Q: The target is a DUF397 domain-containing protein from an unclassified Nocardia.

Target sequence: MSAPDLPRIRGWFKSSWSSETQTCVEVRLGDEVVTVRDSKFIGSAEYQPVVSVAAGQWPALLELAGRRVSGEVADSVAIAVGDDGGAVISGQGVSLVYDRGEWDAFVKGVVAGEFAFG

Starting minibinder: QQQQQQRQQQAKKLLDDIYNLQYYMNQQKKQFIKRFKKIKGGKGGLSPKILKKILKSFKNQMKQYRKQIKEHKKKLAKLLQ

The two are predicted to dock like this:
């Protein structure tokens, strides 16, 4: 293999800065839609809430996250960063709540380019 | 015999789903309240309108969990005769 395979629509992945036992932000990169979920959810996948971000808007969301600032993309998905370093990602009637450690690991992955389209 | 085992498996799945949904919902309420206070009093950049959208989205999510829990309990009641 002359080059590594790029991420595809193969499944959910998390920041390399998250430990194996740490609950975390999980992301699935799709051709048209990126989906985000919370690994803290336990139960049947059909009930697990996800926030959807249009693929064209994903870079803008990553820029907000990487800068550790609150904001909204396309009047549809928001990141709100709290003073304690935790955050909420909100969209489509869903709010995903992350603590400081979960958000820190995600942001480190963002800065490292781990969640960008390839 | 097989019907009884299948019914027991279905009931267990419904009970597990109800428990997991209730657990997750309660934990998210606690975490959201904590985060929302920190978002509201903290760093700038979000308007009151966006904060209302975030709160409305969270309330809608909790409503959907309650609806799912109610439906699972109804299915469980039918299985238990």
């Amino acid at each position: 293999m002359s080059a590594p395979d790029l991420p595809r629509i193969r499944g959910w992945f998390k920041s390399s800065w998250s430990s194996e036992t740490q609950t975390c932000v999980e992301v699935r990169l799709g051709d048209e839609v990126v989906t985000v979920r919370d690994s803290k959810f336990i139960g049947s996948a059909e009930y697990q809430p996800v926030v959807s971000v249009a693929a064209g808007q994903w870079p803008a969301l990553l820029e907000l996250a990487g800068r550790r600032v609150s904001g909204e993309v396309a009047d549809s998905v928001a990141i709100a960063v709290g003073d304690d370093g935790g955050a909420v990602i909100s969209g489509q009637g869903v709010s995903l709540v992350y603590d400081r450690g979960e958000w820190d690991a995600f942001v480190k992955g963002v800065v490292a380019g781990e969640f960008a389209f390839g | 015999q097989q019907q009884q085992q299948q019914r027991q498996q279905q009931a267990k799945k419904l009970l597990d789903d109800i428990y997991n949904l209730q657990y997750y919902m309660n934990q998210q309420k606690k975490q959201f309240i904590k985060r929302f206070k920190k978002i509201k009093g903290g760093k700038g950049g979000l308007s009151p309108k966006i904060l209302k959208k975030i709160l409305k989205s969270f309330k809608n999510q909790m409503k959907q969990y309650r609806k799912q829990i109610k439906e699972h309990k109804k299915k469980l009641a039918k299985l238990l005769q």

A: All structures and outcomes here are computed predictions, not measurements.

Q: How would binding shift if the binder took on threonine in place of Ile50?

A: It would probably not shift, so the starting design stays. This position on the second helix trades packing against target Glu72 for a hydrogen bond to it, apparently an even exchange.

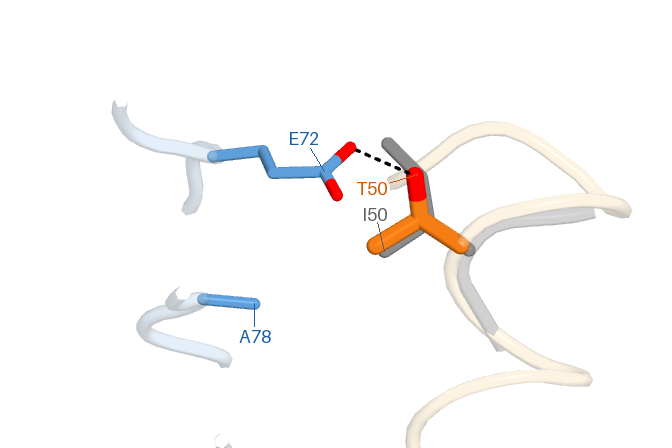
Threonine (orange) in place of binder Ile50 (gray), with target Glu72 and Ala78 (blue). The close-ups each come from a single predicted structure, whose polar contacts are dashed; only those that persist from model to model count as bonds in the text.

Q: Could glutamine in place of Ile54 and tyrosine in place of Gln61 give the binder a tighter hold?

A: No, a far looser hold is predicted. Originally, binder Ile54 rests against target Ser90, Gln61 against target Val94, and both hydrogen-bond with target Ser95. The variant cannot be placed reliably on the target, so no new contacts explain the drop.

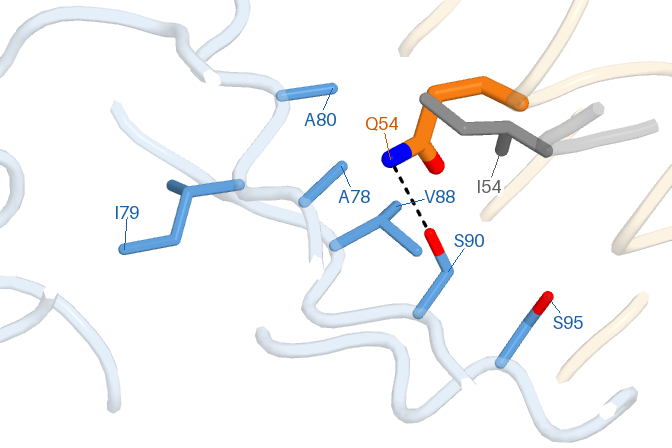
Glutamine in place of binder Ile54, with target Ala80, Val88, Ser90 and Ser95.

Q: With histidine in place of Lys43 and arginine in place of Gln61, which way does binding move?

A: Downward, by prediction. Binder loop position 43 loses its backbone hydrogen bond to target Asp83. Arg61 lies against target Pro49, giving up Val94 and the bond to the Ser95 backbone. Either loss could matter.

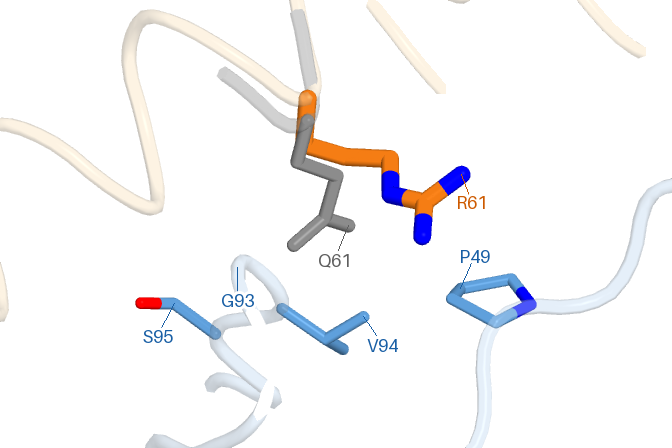
Arginine in place of binder Gln61, with target Pro49, Val94 and Ser95.

Q: What would tryptophan in place of Gln31 and tyrosine in place of Ile39 do to binding?

A: It would likely weaken. On the binder's first helix, Trp31 gains contact with target Lys40, while Tyr39 leaves target Ala80 and Val88 for Gly82 and the Asp83 backbone. Binder Phe32 also loses target Val97, so the larger rings may unsettle nonpolar packing.

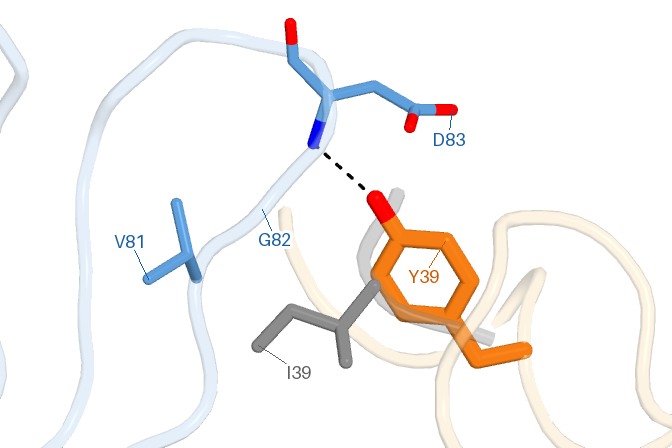
Tyrosine in place of binder Ile39, the old binder overlaid on the new pose, with target Val81, Gly82 and Asp83.

Q: Could leucine in place of Lys53 and serine in place of Gln68 tighten the hold?

A: No, the predicted hold stays similar. Leu53 exchanges a salt bridge with target Glu72 for packing against Ala78, and binder Lys49 takes over the bridge, perhaps compensating. The short Ser68 hardly reaches target Tyr47.

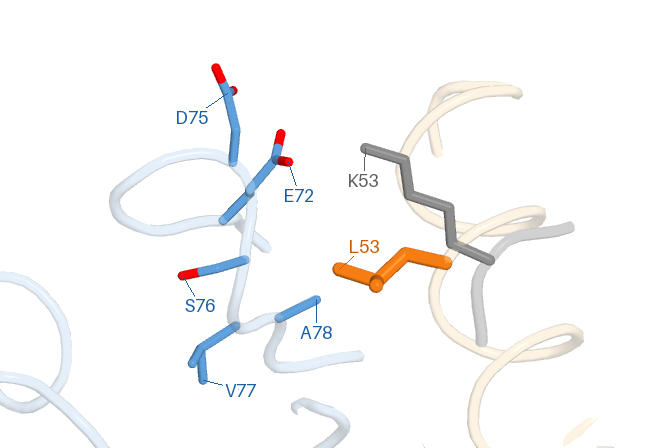
Leucine in place of binder Lys53, with target Glu72 and Ala78.

Q: Which direction does binding take with asparagine in place of Asp17 and valine in place of Ile54?

A: No real movement is predicted. Asn17 preserves the hydrogen bond to target Ser44. Val54 shifts its packing from target Ser90 to Val88 and keeps the backbone bond to Ser95. Both resemble the residues they replace, which may explain the tolerance.

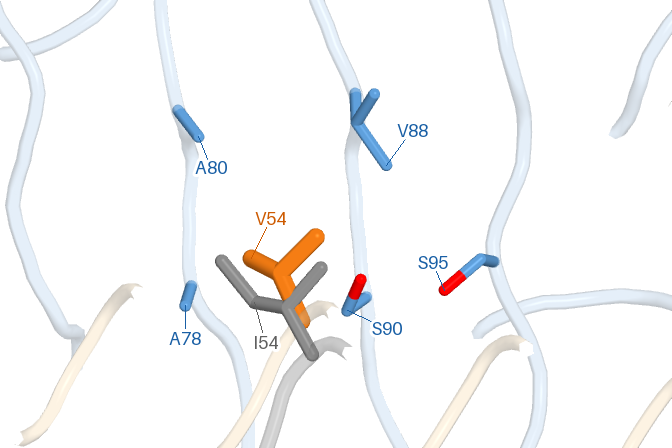
Valine in place of binder Ile54, with target Val88, Ser90 and Ser95.

Q: How would binding respond to histidine in place of Phe58?

A: It would probably stay level. Binder Phe58 lies against target Ser95 and makes a backbone hydrogen bond to it, whereas histidine only grazes it. That close contact seems dispensable.

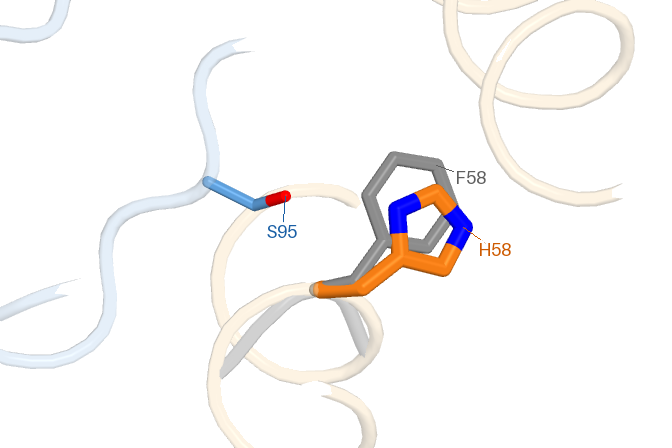
Histidine in place of binder Phe58, with target Ser95.

Q: Could glutamine in place of Asn20 and tryptophan in place of Leu46 strengthen the grip?

A: No, a looser grip is expected. Gln20 retains contact with target Ile42 and Gly43. In the binder's loop, Leu46 fits against target Ser70, Gly71 and Ala80, but tryptophan merely brushes Ser70. Its bulk is the likelier culprit, though this trial does not isolate it.

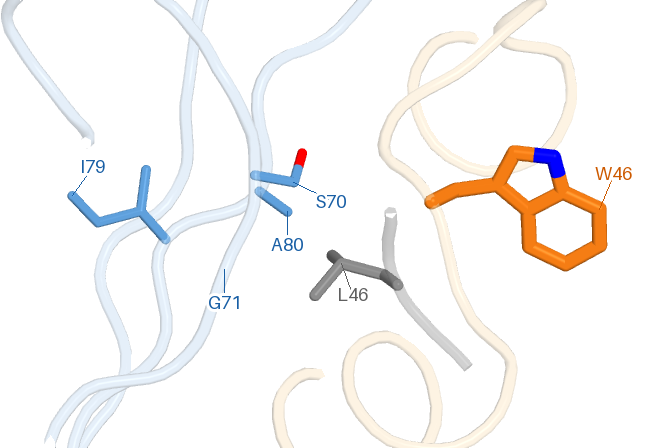
Tryptophan in place of binder Leu46, with target Ser70, Gly71 and Ala80.

Q: With phenylalanine in place of Ile39, does binding go up or down?

A: Probably neither, so the starting design remains the best design so far. The ring keeps target Ala80 and trades Val88 for Val81 and Gly82. There appears to be room here for a larger nonpolar group.

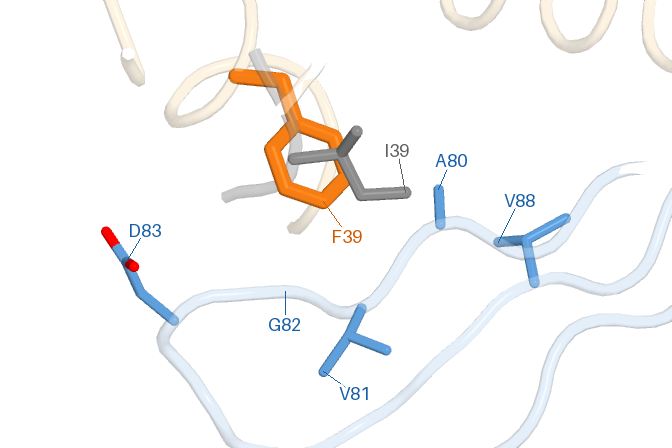
Phenylalanine in place of binder Ile39, with target Ala80, Val81, Gly82 and Val88.

Q: How would binding shift with arginine in place of Gly41 and leucine in place of Gln68?

A: It would probably strengthen, and both changes carry forward. Leu68 lies against target Tyr47 as glutamine does, and its nonpolar surface may suit the ring better. Binder Gly41 only skims target Asp83, and arginine finds no lasting partner. Elsewhere, binder Tyr65 gains a hydrogen bond to the target's Tyr47 backbone. Neither change can be credited alone.

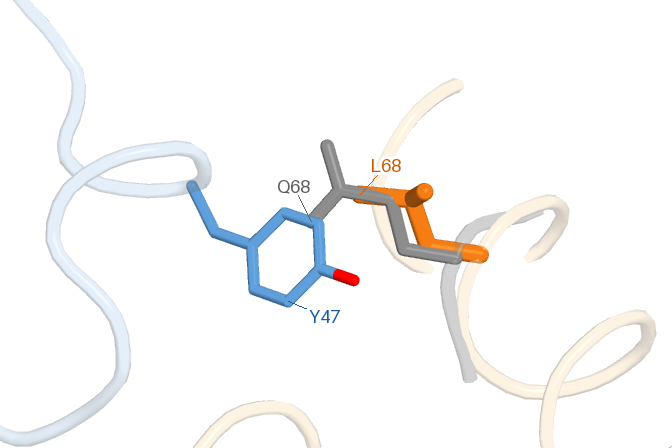
Leucine in place of binder Gln68, with target Tyr47.

Q: Could histidine in place of Phe32 and glutamate in place of Phe58 give that design a tighter hold?

A: No, the modelled hold is looser. The phenylalanines sit against target Val97 and Ser95 respectively, and their replacements scarcely reach either. Polar groups probably suit this valine-rich stretch less well.

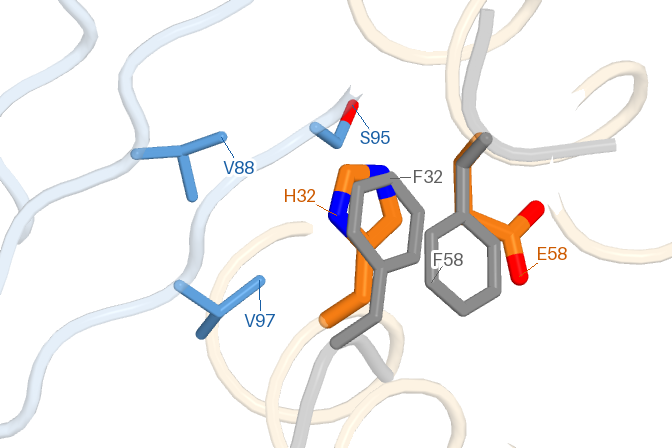
Histidine in place of binder Phe32 and glutamate in place of Phe58, with target Val88, Ser95 and Val97.

Q: Which way does binding go with tyrosine in place of Ile54 and leucine in place of Ser57?

A: Sharply downward, in the prediction. Leu57 keeps serine's contact with target Gly93. Tyr54 still meets target Ser90 and adds Ala78, but loses the backbone bond to Ser95. The ring may be too large for the helix to seat well, though the contacts hardly account for so large a drop.

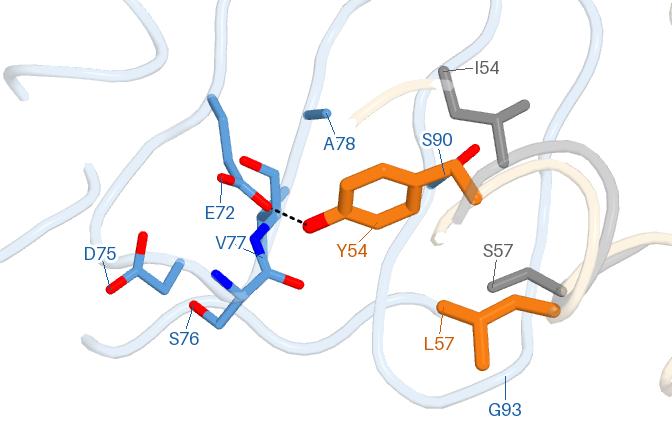
Tyrosine in place of binder Ile54 and leucine in place of Ser57, with target Ala78, Ser90 and Gly93.

Q: What happens to binding with tyrosine in place of Arg35 and arginine in place of Lys53?

A: It likely weakens. Tyr35 still touches target Asp84 and Val97, but lacks arginine's salt bridge to Asp84 and hydrogen bond to the Tyr98 backbone. Arg53 keeps the bridge to target Glu72, while one to Asp75 becomes a backbone hydrogen bond. Lost charge pairing is a plausible cause.

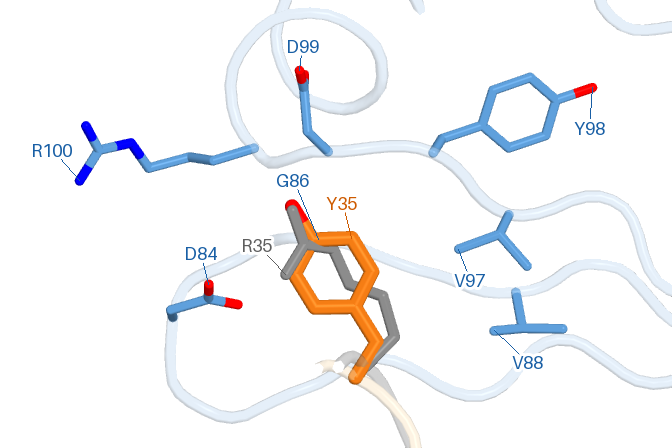
Tyrosine in place of binder Arg35, with target Asp84, Val97, Tyr98 and Asp99.

Q: Could histidine in place of Gln61 and glycine in place of Leu68 tighten the hold?

A: No, a similar hold is expected, and neither is kept. His61 preserves glutamine's contacts with target Val94 and Ser95 and adds Pro49 and Gly93. Gly68 all but loses target Tyr47. The effects may cancel, or both may be small.

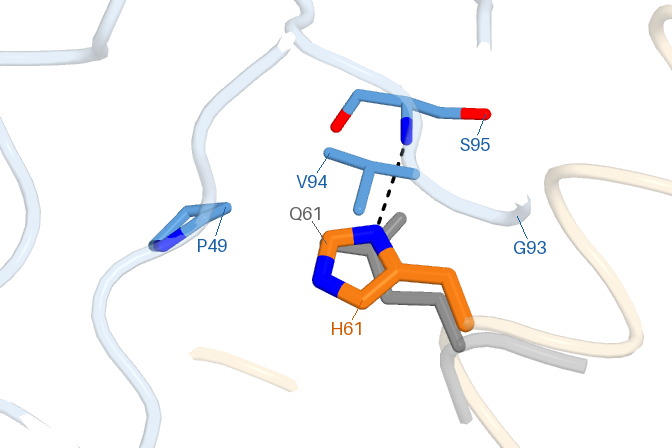
Histidine in place of binder Gln61, with target Pro49, Gly93, Val94 and Ser95.

Q: In which direction do glutamate in place of Lys38 and leucine in place of Ile54 move binding?

A: Downward: predicted binding deteriorates. Binder Glu38 keeps the backbone bond to target Asp83 but brings negative charge beside Asp83 and Asp84, which probably repel it. Leu54 moves from target Ser90 to Ala80 and Val88 and loses its bond to Ser95, so both changes may contribute.

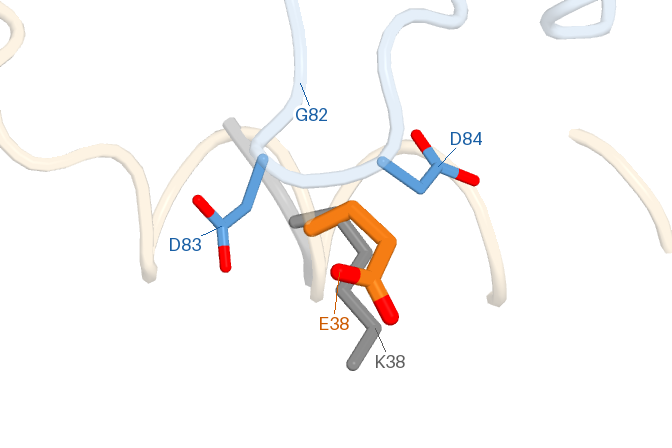
Glutamate in place of binder Lys38, with target Gly82, Asp83 and Asp84.

Q: How would binding shift with serine in place of Lys38?

A: It would probably strengthen, and serine joins Arg41 and Leu68 in the best design so far. Lysine offers a backbone bond to target Asp83 and packing against Asp84. Serine keeps both, touches Gly82, and adds hydrogen bonds to the backbones and side chains of both aspartates. Its short hydroxyl-bearing side chain seems to fit this acidic loop closely.

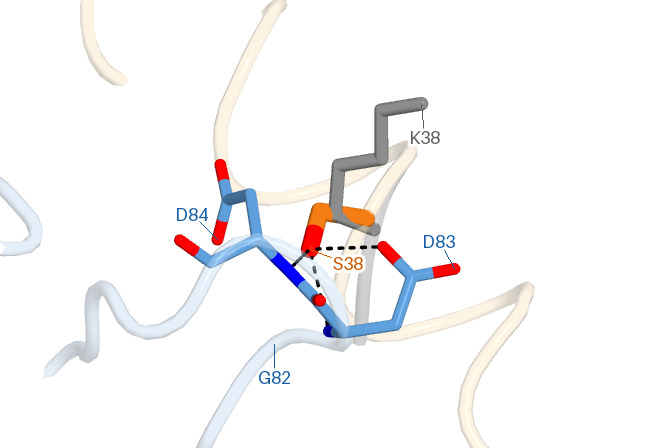
Serine in place of binder Lys38, with target Gly82, Asp83 and Asp84.

Q: Could serine in place of Asn20 and glycine in place of Arg35 give a firmer grip?

A: No, the computed grip loosens. Ser20 largely withdraws from target Ile42 and Gly43. Gly35 forfeits the salt bridge to target Asp84, the bond to Tyr98, and packing along Gly86, Ala87, Val88 and Val97. Glycine may also destabilize the helix.

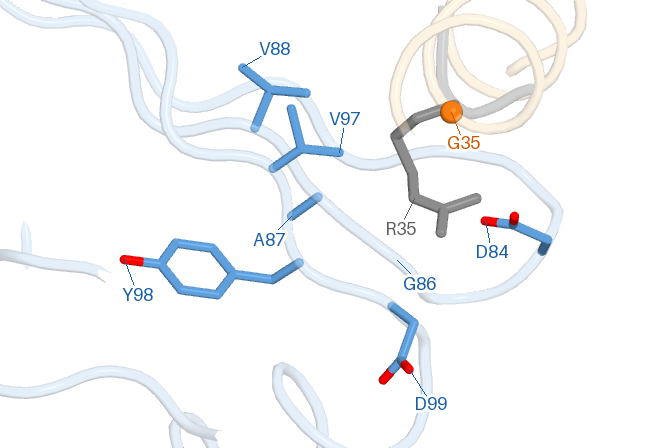
Glycine in place of binder Arg35, with target Asp84, Val88, Val97 and Tyr98.

Q: Where does binding head with leucine in place of Asn20 and glutamate in place of Ile54?

A: It is predicted to fall. Leu20 keeps target Ile42 but loses Gly43. Glu54 touches target Ala80 and hydrogen-bonds to Ser90, but gives up the backbone bond to Ser95. A charge in these largely nonpolar surroundings may cost more than the new bond repays.

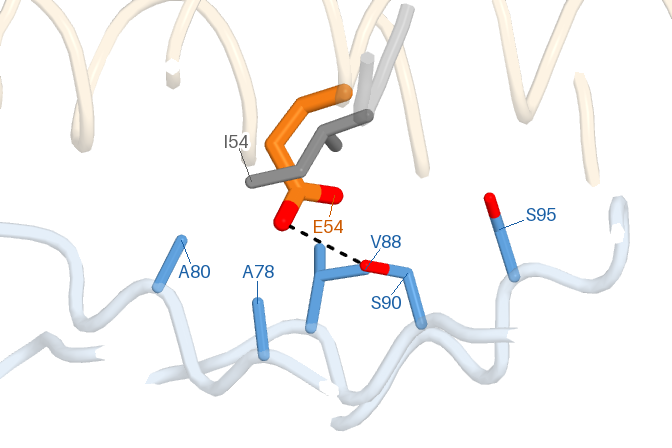
Glutamate in place of binder Ile54, with target Ala80, Val88, Ser90 and Ser95.

Q: How would binding respond to phenylalanine in place of Lys53 and asparagine in place of His72?

A: It would likely strengthen, and both changes are kept. Phe53 gives up the salt bridge to target Glu72 and spreads across Ser76, Val77, Ala78, Ser90 and Gly91, while binder Lys49 pairs with target Glu72 and Asp75. Binder Asn72 keeps histidine's hydrogen bond to target Tyr47 without its packing. Covering the strands while preserving charge pairing may explain the gain, though the two changes are not separated.

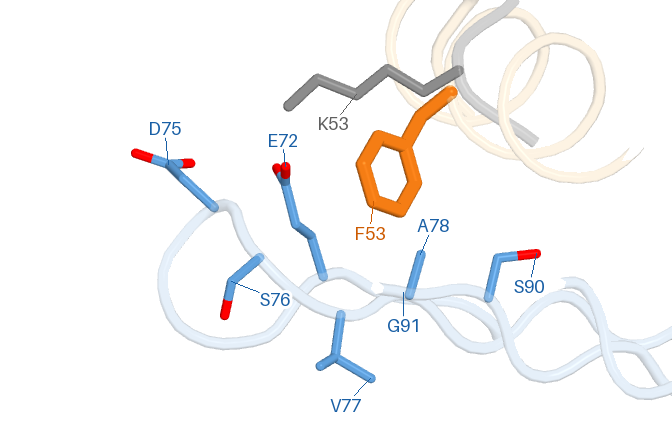
Phenylalanine in place of binder Lys53, with target Glu72, Ser76, Val77, Ala78, Ser90 and Gly91.

Q: Which design is best overall?

A: The one carrying Ser38, Arg41, Phe53, Leu68 and Asn72. It is predicted to bind far better than the start, with a confidently modelled interface in which Arg41 now forms a salt bridge with target Asp83.

Final sequence: QQQQQQRQQQAKKLLDDIYNLQYYMNQQKKQFIKRFKSIKRGKGGLSPKILKFILKSFKNQMKQYRKLIKENKKKLAKLLQ

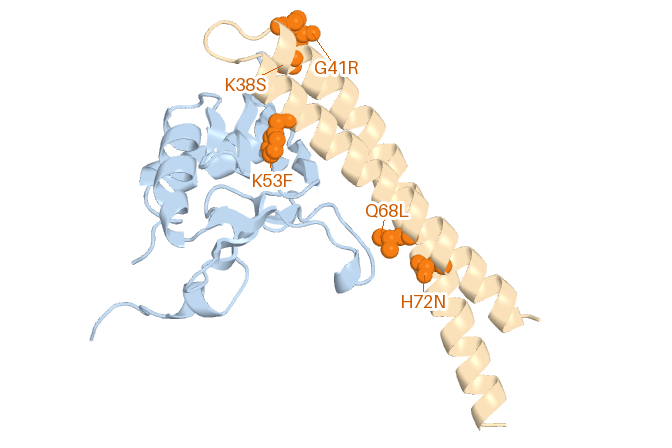
The final complex, with the target pale blue, the binder pale orange and side chains that differ from the start as orange spheres.

Q: What does this target want from a binder?

A: At the target's Asp83 and Asp84, the predictions favor a small hydrogen-bonding serine at binder position 38, the only gain traced to a single change, and a long, positive arginine at 35. Across the target's strands, they favor nonpolar binder residues: Phe32, Phe53, isoleucine or phenylalanine at 39, and isoleucine or valine at 54, with Lys49 nearby to pair with target Glu72 and Asp75.

Glutamine or histidine at binder position 61 maintains the bond to the target's Ser95 backbone. Binder Leu68 and Asn72 meet target Tyr47, though position 68 appears tolerant.

The predictions disfavor glutamate at binder positions 38, 54 and 58, glutamine, tyrosine or even leucine at 54, tryptophan at 46, arginine or tyrosine at 61, and removing Arg35. Each of those comes paired with another change, so the individual blame remains an inference.